The target was the antitoxin Xre/MbcA/ParS-like toxin-binding domain-containing protein from bacteria.

Target sequence: MACRIMPSGTMHTGSSPMENIKELTKFMGGRSVVGTPKSDFEFIKIIRNGLPSKVIGCVVNSSAISEDVITNSLRIAKRTAARRKATATKLKPAESELIYRFSKVLVTATAILGDRDKARAWLLTENRALYGNRPIELLDTAIGFEDVKDVLYRIEYGVYS

Starting binder sequence: VEEEIKEVASLLERLEEKGEDTEFIEKRFRRVIRLYKKGEMPEEETKKNLDIFINLLEIFLSN

In silico complex, binder last:
């Protein structure tokens, strides 16, 4: 409860597992890909501007989840072979938002569970608290993203939200 | 709720037998049970929290 009403932008509050901006930046490819945001709020401008398309390879490497699984689950349209050759292009803002959600959820789950392999397994496993869906399948909508974050909140704090 | 409580307890025992540290989940599990028995957590919310723990424990046991 108190974590949700924290002062203007300083923390989600109790935070370190639920907001780990340094790990999120590293996960997504570092300064050259996402710059140096100091909070999730600062990611707004980065997403609106569009992430470099190389972010997809970065999150594949950091997550050890294949590009096909990530893009299919997030409902990101596949690109032509020409895009693979043009690494300087940017993702659309909508696509950047989805990569951000994926990255945020996995980084948060890793911090909470203490193990990337367990967090990955959790992200990819059907979950009856999520109506039998895999968490990664729910990130394509704002409602699904909030439901996944609620599950992580309950894991970390052991209480209902 | 009682079924879910028994399932969590059983999964925790299995995880302990593998030598895994169960303190993280045990602490949260006991808190949920305490709140439920005091009448401070509704049955539906209690079941949701217990289902979340069951899912985690099953993942931990398979890894």
């Amino acid at each position: 409860m108190a974590c949700r009403i924290m002062p203007s932008g300083t923390m989600h509050t109790g935070s370190s597992p639920m907001e780990n901006i340094k790990e999120l930046t590293k996960f997504m490819g570092g300064r050259s890909v996402v710059g140096t945001p100091k909070s999730d709020f600062e990611f707004i401008k980065i997403i609106r501007n569009g992430l470099p398309s190389k972010v997809i390879g970065c999150v594949v490497n950091s997550s050890a989840i294949s590009e096909d699984v990530i893009t299919n689950s997030l409902r990101i349209a596949k690109r032509t072979a020409a895009r693979r050759k043009a690494t300087a292009t940017k993702l659309k803002p909508a696509e950047s938002e989805l990569i951000y959600r994926f990255s945020k959820v996995l980084v948060t789950a890793t911090a909470i569970l203490g193990d990337r392999d367990k967090a990955r397994a959790w992200l990819l496993t059907e979950n009856r608290a999520l109506y039998g869906n895999r968490p990664i399948e729910l990130l394509d909508t704002a409602i699904g993203f909030e439901d996944v974050k609620d599950v992580l909140y309950r894991i970390e704090y052991g209480v209902y939200s | 709720v009682e079924e879910e409580i028994k399932e969590v307890a059983s999964l925790l025992e299995r995880l302990e037998e593998k030598g895994e540290d169960t303190e993280f989940i045990e602490k949260r599990f006991r808190r949920v049970i305490r709140l439920y028995k005091k009448g401070e957590m509704p049955e539906e919310e209690t079941k949701k929290n217990l289902d979340i723990f069951i899912n985690l424990l099953e993942i931990f046991l398979s890894n």

All structures and binding effects were computed with a model, and none was measured.

## Candidate 1: M41L

In terms of predicted binding, M41L left the binder on par with the running best, here the starting design. Binder loop residue Met41 had packed against target Tyr160, whereas leucine only grazed Tyr160 and Gly158. That packing seemed dispensable, and the swap was not kept.

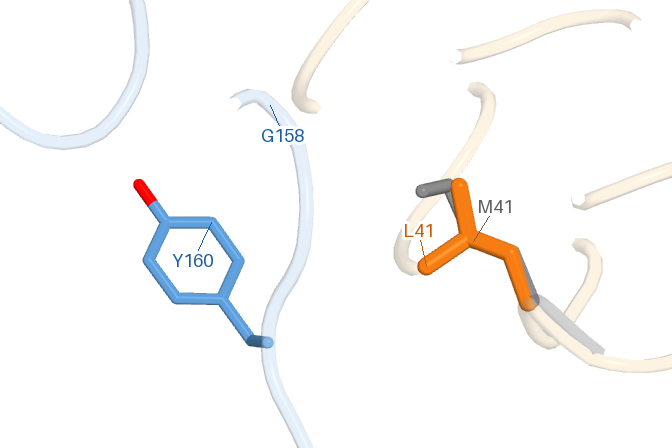
M41L near target Gly158 and Tyr160, with the old binder laid onto the new pose, the old side chain gray, the new one orange and target residues blue. Dashes in these pictures mark polar contacts in a single prediction; the description keeps to bonds found in a majority of the models.

## Candidate 2: E7N

The E7N variant was predicted to engage the target about as strongly as the running best did. Glu7, in the binder's first helix, had brushed target Arg128, and asparagine made no lasting contact. Binder Glu45 also lost its salt bridge to target Arg154, while binder Lys48 ceased to crowd that like-charged residue, possibly offsetting the loss. Glu7 stayed.

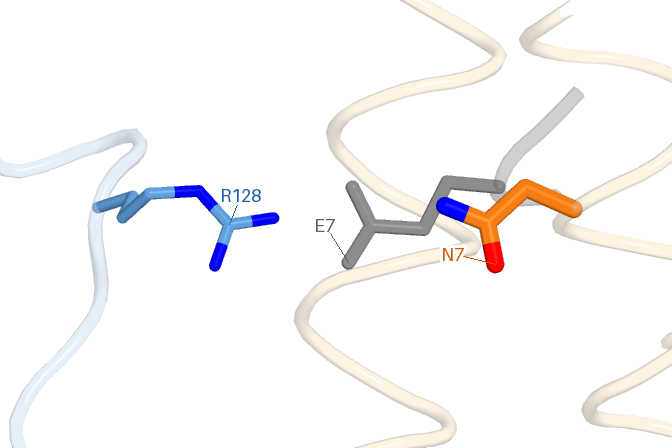
E7N beside target Arg128.

## Candidate 3: D51S

Taken on its own, D51S appeared binding-neutral in the model. Serine gave up the salt bridge from Asp51, in the binder's third helix, to target Arg128, and only skimmed Arg128 and Ala129. A new hydrogen bond from binder Asn55 to the backbone of target Glu126 may have compensated. Asp51 was retained.

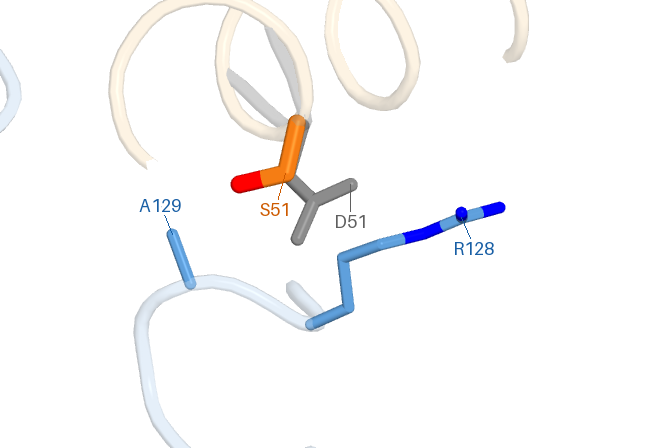
D51S beside target Arg128 and Ala129.

## Candidate 4: F53Y

For target binding, F53Y made the binder superior to the running best in the prediction. Phe53, in the third helix, had no persistent target contact, and tyrosine just reached target Gly158.

The benefit may have been indirect. Binder Arg31 and Asp51 gained packing on target Val159 and Ala129, respectively, and binder Asn55 bonded to the target's Glu126 backbone. Meanwhile, binder Arg28 lost its salt bridge to target Glu156, and binder Glu45 left target Tyr160. F53Y was carried forward.

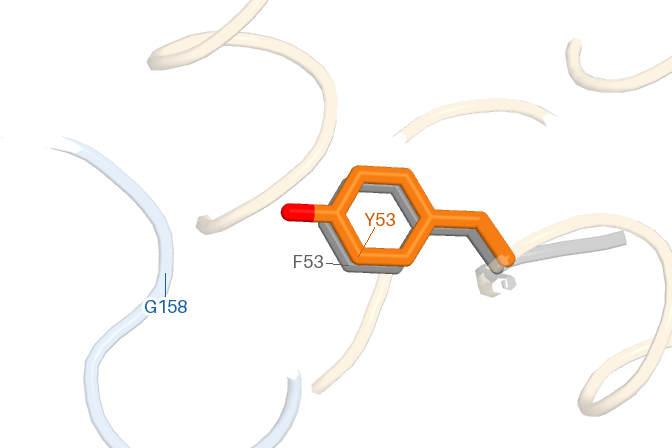
F53Y beside target Gly158.

## Candidate 5: R28H

The R28H variant was computed to engage the target more strongly than the running best did. Arg28, in the binder's second helix, had hydrogen-bonded to the backbone of target Ile155 and Glu156. Histidine kept both bonds and added packing against target Tyr157 and Gly158. Its compact ring probably fitted this helix end better than a long, flexible arginine. Although binder Phe24 and Lys48 lost their packing on target Ile155 and Arg154, respectively, R28H joined the running best.

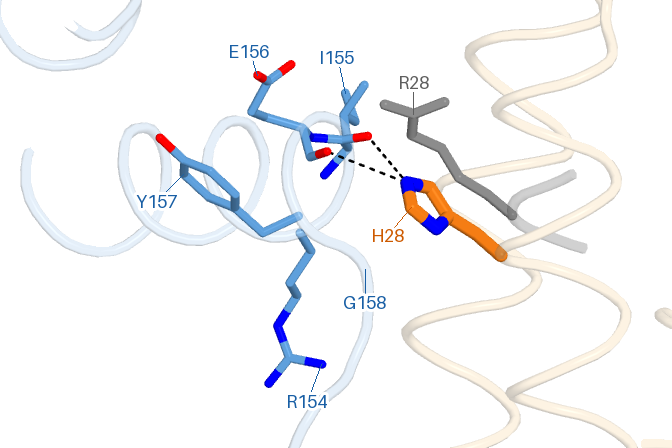
R28H with target Arg154, Ile155, Glu156, Tyr157 and Gly158.

## Candidate 6: N55Y

By itself, N55Y appeared to strongly disfavor predicted binding. Asn55, in the third helix, had hydrogen-bonded to target Asn127 and the Glu126 backbone. Tyrosine bonded instead to the backbone of target Trp122 and Thr125, and packed against all four residues. The broader contact did not help, perhaps because a bulky ring suited this polar loop less well than a small amide. The swap was rejected.

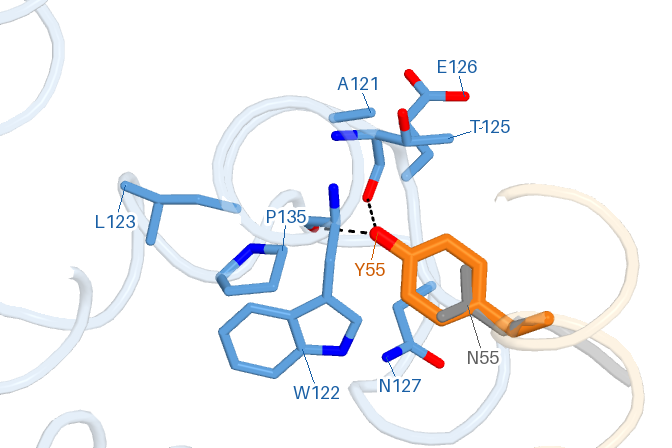
N55Y with nearby target residues including Trp122, Thr125, Glu126 and Asn127.

## Candidate 7: I52Y

In modelled binding, I52Y left the binder far inferior to the running best. Ile52, in the third helix, had nestled against target Ala129, Val151, Arg154 and Ile155. Tyrosine traded Ile155 for Val159, and the binder shifted on the target, with its His28 losing the backbone bond to Ile155. The largely hydrophobic site was probably too tight for a hydroxyl-bearing ring. Ile52 remained.

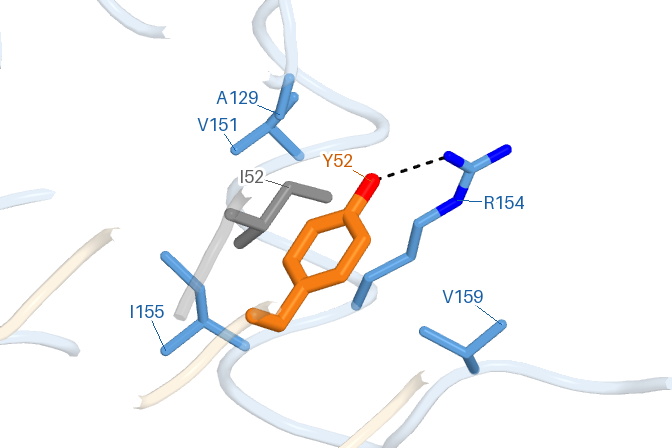
I52Y among target Ala129, Val151, Arg154, Ile155 and Val159.

## Candidate 8: L56A

The L56A variant was expected to engage the target more strongly than the running best did. Leu56, in the third helix, had packed on target Leu113 and Ile155, while alanine reached only Ile155.

Removing bulk may have let neighboring residues settle. Binder Phe24 regained target Ile155, binder His28 packed on target Glu156, and binder Asn55 exchanged its bond to the target's Glu126 backbone for one to Trp122. A salt bridge from binder Lys48 to target Asp150 was lost. L56A was carried forward.

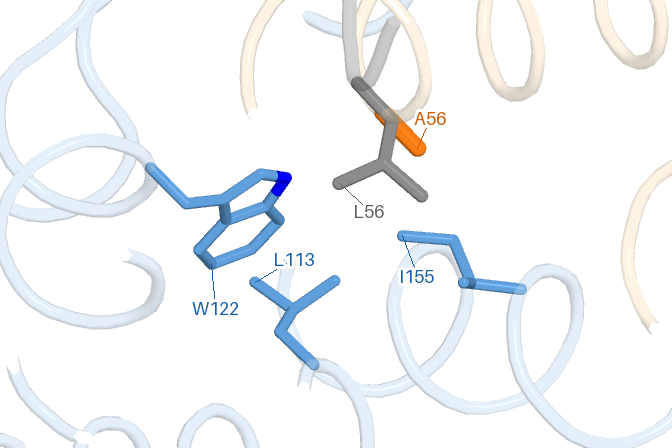
L56A with target Leu113, Trp122 and Ile155.

## Candidate 9: I59Y

Considered alone, I59Y appeared to sharply disfavor binding in the model. Ile59, late in the third helix, had rested on target Lys118, Ala121 and Trp122. Tyrosine kept the latter two contacts, but its packing on Lys118 gave way to a hydrogen bond from the binder's backbone. Binder Phe24, Asn55 and Phe60 each lost a packing contact, suggesting that the larger ring unsettled the surrounding fit. The swap was dropped.

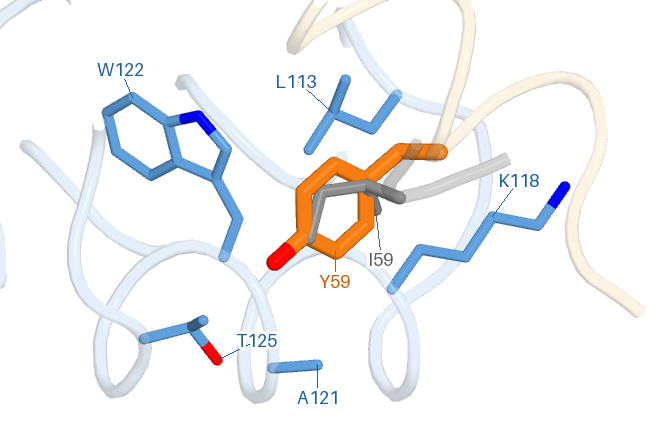
I59Y with target Leu113, Lys118, Ala121, Trp122 and Thr125.

## Candidate 10: L35Q

With respect to predicted binding, L35Q made the binder inferior to the running best. Leu35, in the second helix, had lightly touched target Val159 and Ser161, and glutamine grazed only Val159. So small a contact change did not explain the decline, though a polar amide may have been poorly suited beside valine. Leu35 was kept.

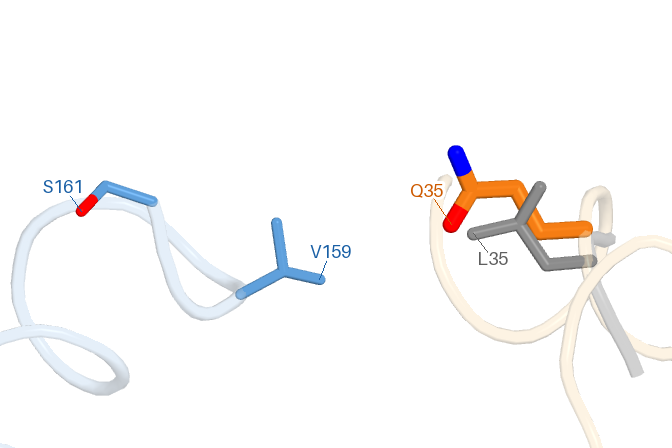
L35Q near target Val159 and Ser161.

## Candidate 11: I54W

The I54W variant was modelled as engaging the target about as strongly as the running best did. Isoleucine and tryptophan at this third-helix position both lay against target Arg128, so the larger ring found no new partner. Binder Asn55 traded its hydrogen bonds to target Trp122 and Asn127 for bonds to the backbone of Glu126 and Arg128. The swap was not adopted.

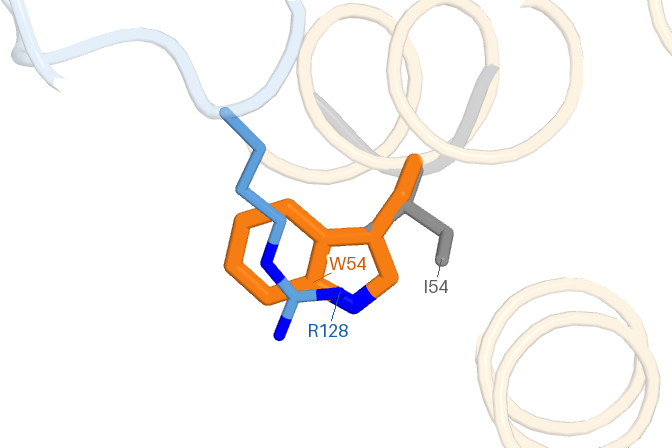
I54W beside target Arg128.

## Candidate 12: F24N

As a single swap, F24N appeared to greatly disfavor computed binding. Phe24, in the second helix, had packed on target Ile155. Asparagine instead hydrogen-bonded to the backbone of target Gly158 and Val159 in a shifted pose, and binder His28 lost its bonds to the target's Ile155 and Glu156 backbone. Because the Phe24 contact had lapsed without evident harm in candidate 5, the ring may also have supported the binder's own helix packing. Phe24 stayed.

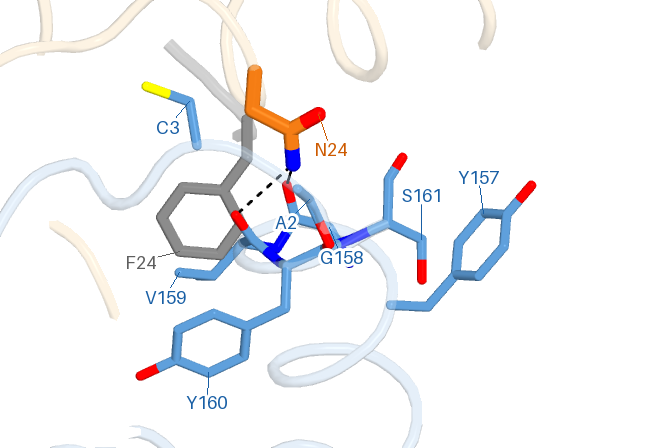
F24N with target residues including Tyr157, Gly158, Val159 and Tyr160, with the old binder laid onto the new pose.

## Candidate 13: L35V

In predicted binding, L35V put the binder on par with the running best. Valine lost the light contacts of Leu35 with target Val159 and Ser161, and binder Arg31 and Met41 also stopped packing on Val159. Since valine was tolerated and glutamine was not, nonpolar character probably mattered more here than reaching the target. The swap was set aside.

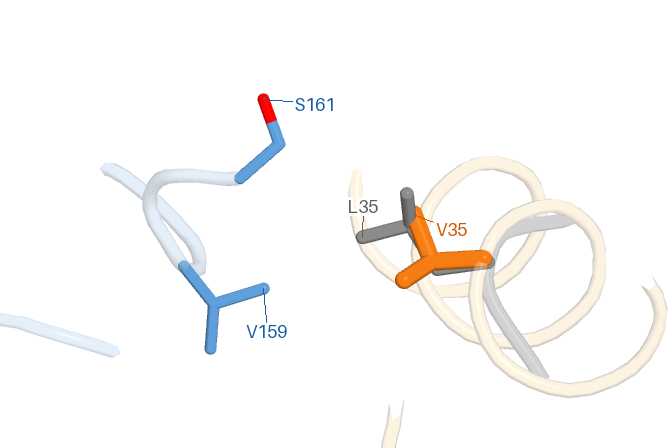
L35V near target Val159 and Ser161.

## Candidate 14: E7D

The E7D variant was predicted to engage the target about as well as the running best did. Binder Glu7 by then formed a salt bridge with target Arg128, which the shorter aspartate only just reached. As with E7N, this position seemed to contribute little. Glu7 was retained.

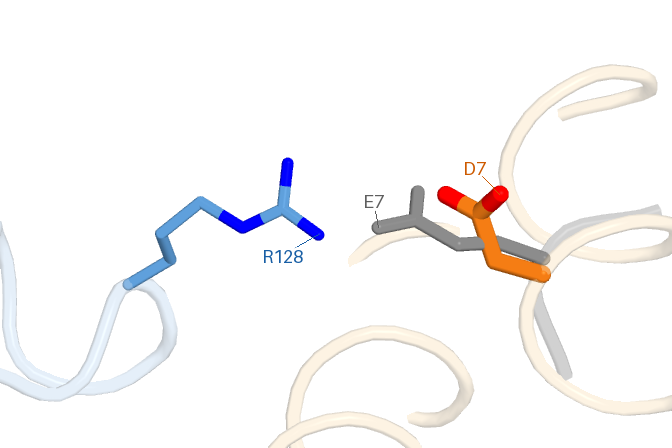
E7D beside target Arg128.

## Candidate 15: G19V

On its own, G19V appeared neutral for modelled binding. Neither glycine nor valine held a target contact from this loop between the binder's first two helices. Neighboring Glu20 gained a salt bridge to target Lys118 without apparent benefit, and the swap was not kept.

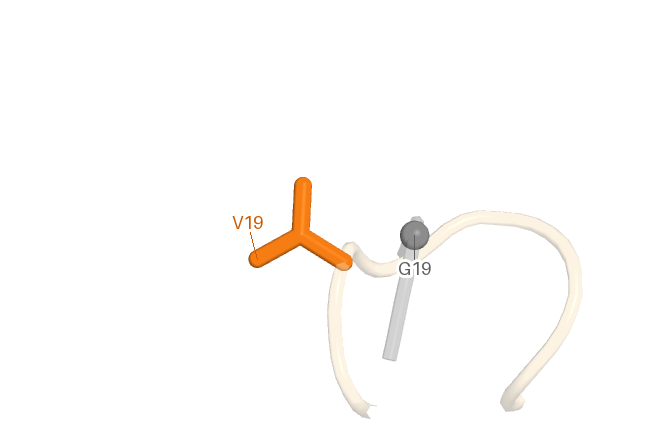
G19V, with no target residue close enough to be drawn.

## Candidate 16: G19S

In terms of computed binding, G19S left the binder level with the running best. Serine, like glycine, formed no lasting target contact, and binder Glu20 again paired with target Lys118. The position seemed indifferent to both the polar and the nonpolar replacement. Gly19 remained.

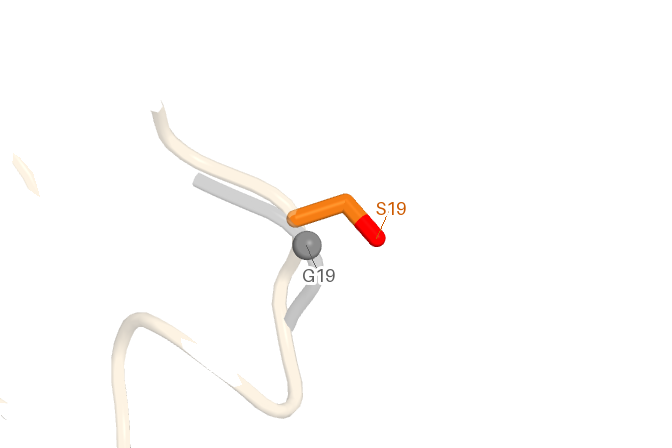
G19S, with no target residue near enough to be shown.

## Final design and target preferences

The overall best was candidate 8, carrying F53Y+R28H+L56A. It was predicted to bind far better than the starting design, with a confidently modelled interface.

Final binder sequence: VEEEIKEVASLLERLEEKGEDTEFIEKHFRRVIRLYKKGEMPEEETKKNLDIYINALEIFLSN

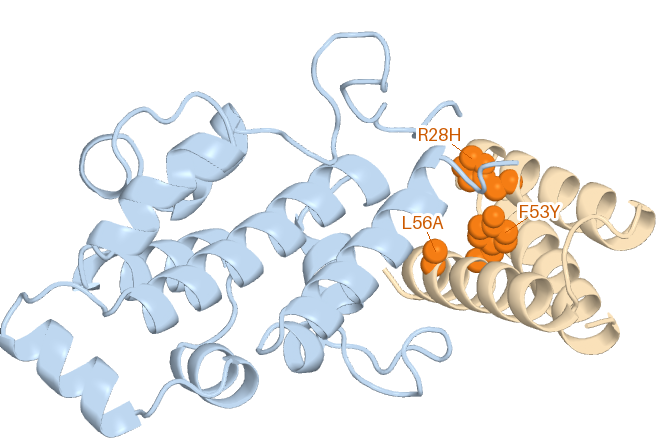
The whole final complex, with the target pale blue, the binder pale orange and the side chains that differ from the start as orange spheres.

The predictions favored closely fitting side chains along the binder's third helix. These were isoleucine at 52 against target Ala129, Val151, Arg154 and Ile155, a small alanine at 56 against Ile155, and isoleucine at 59 against Lys118, Ala121 and Trp122. A compact amide at binder position 55 supplied hydrogen bonds to target Trp122 and Asn127. Binder Phe60 covered target Leu113 and Lys118 but was never varied, and tyrosine was preferred at binder position 53 despite little direct contact.

In the second helix, the predictions favored phenylalanine at 24 beside target Ile155, histidine at 28 bonding to the target backbone at Ile155, Glu156 and Gly158, and a nonpolar residue at 35. Swaps at binder positions 7, 19, 41, 51 and 54 made little predicted difference, even when they removed a salt bridge to target Arg128. The predictions argued against polar amides at binder positions 24 and 35, and against the bulk of tyrosine at 52, 55 and 59, even where it added contacts.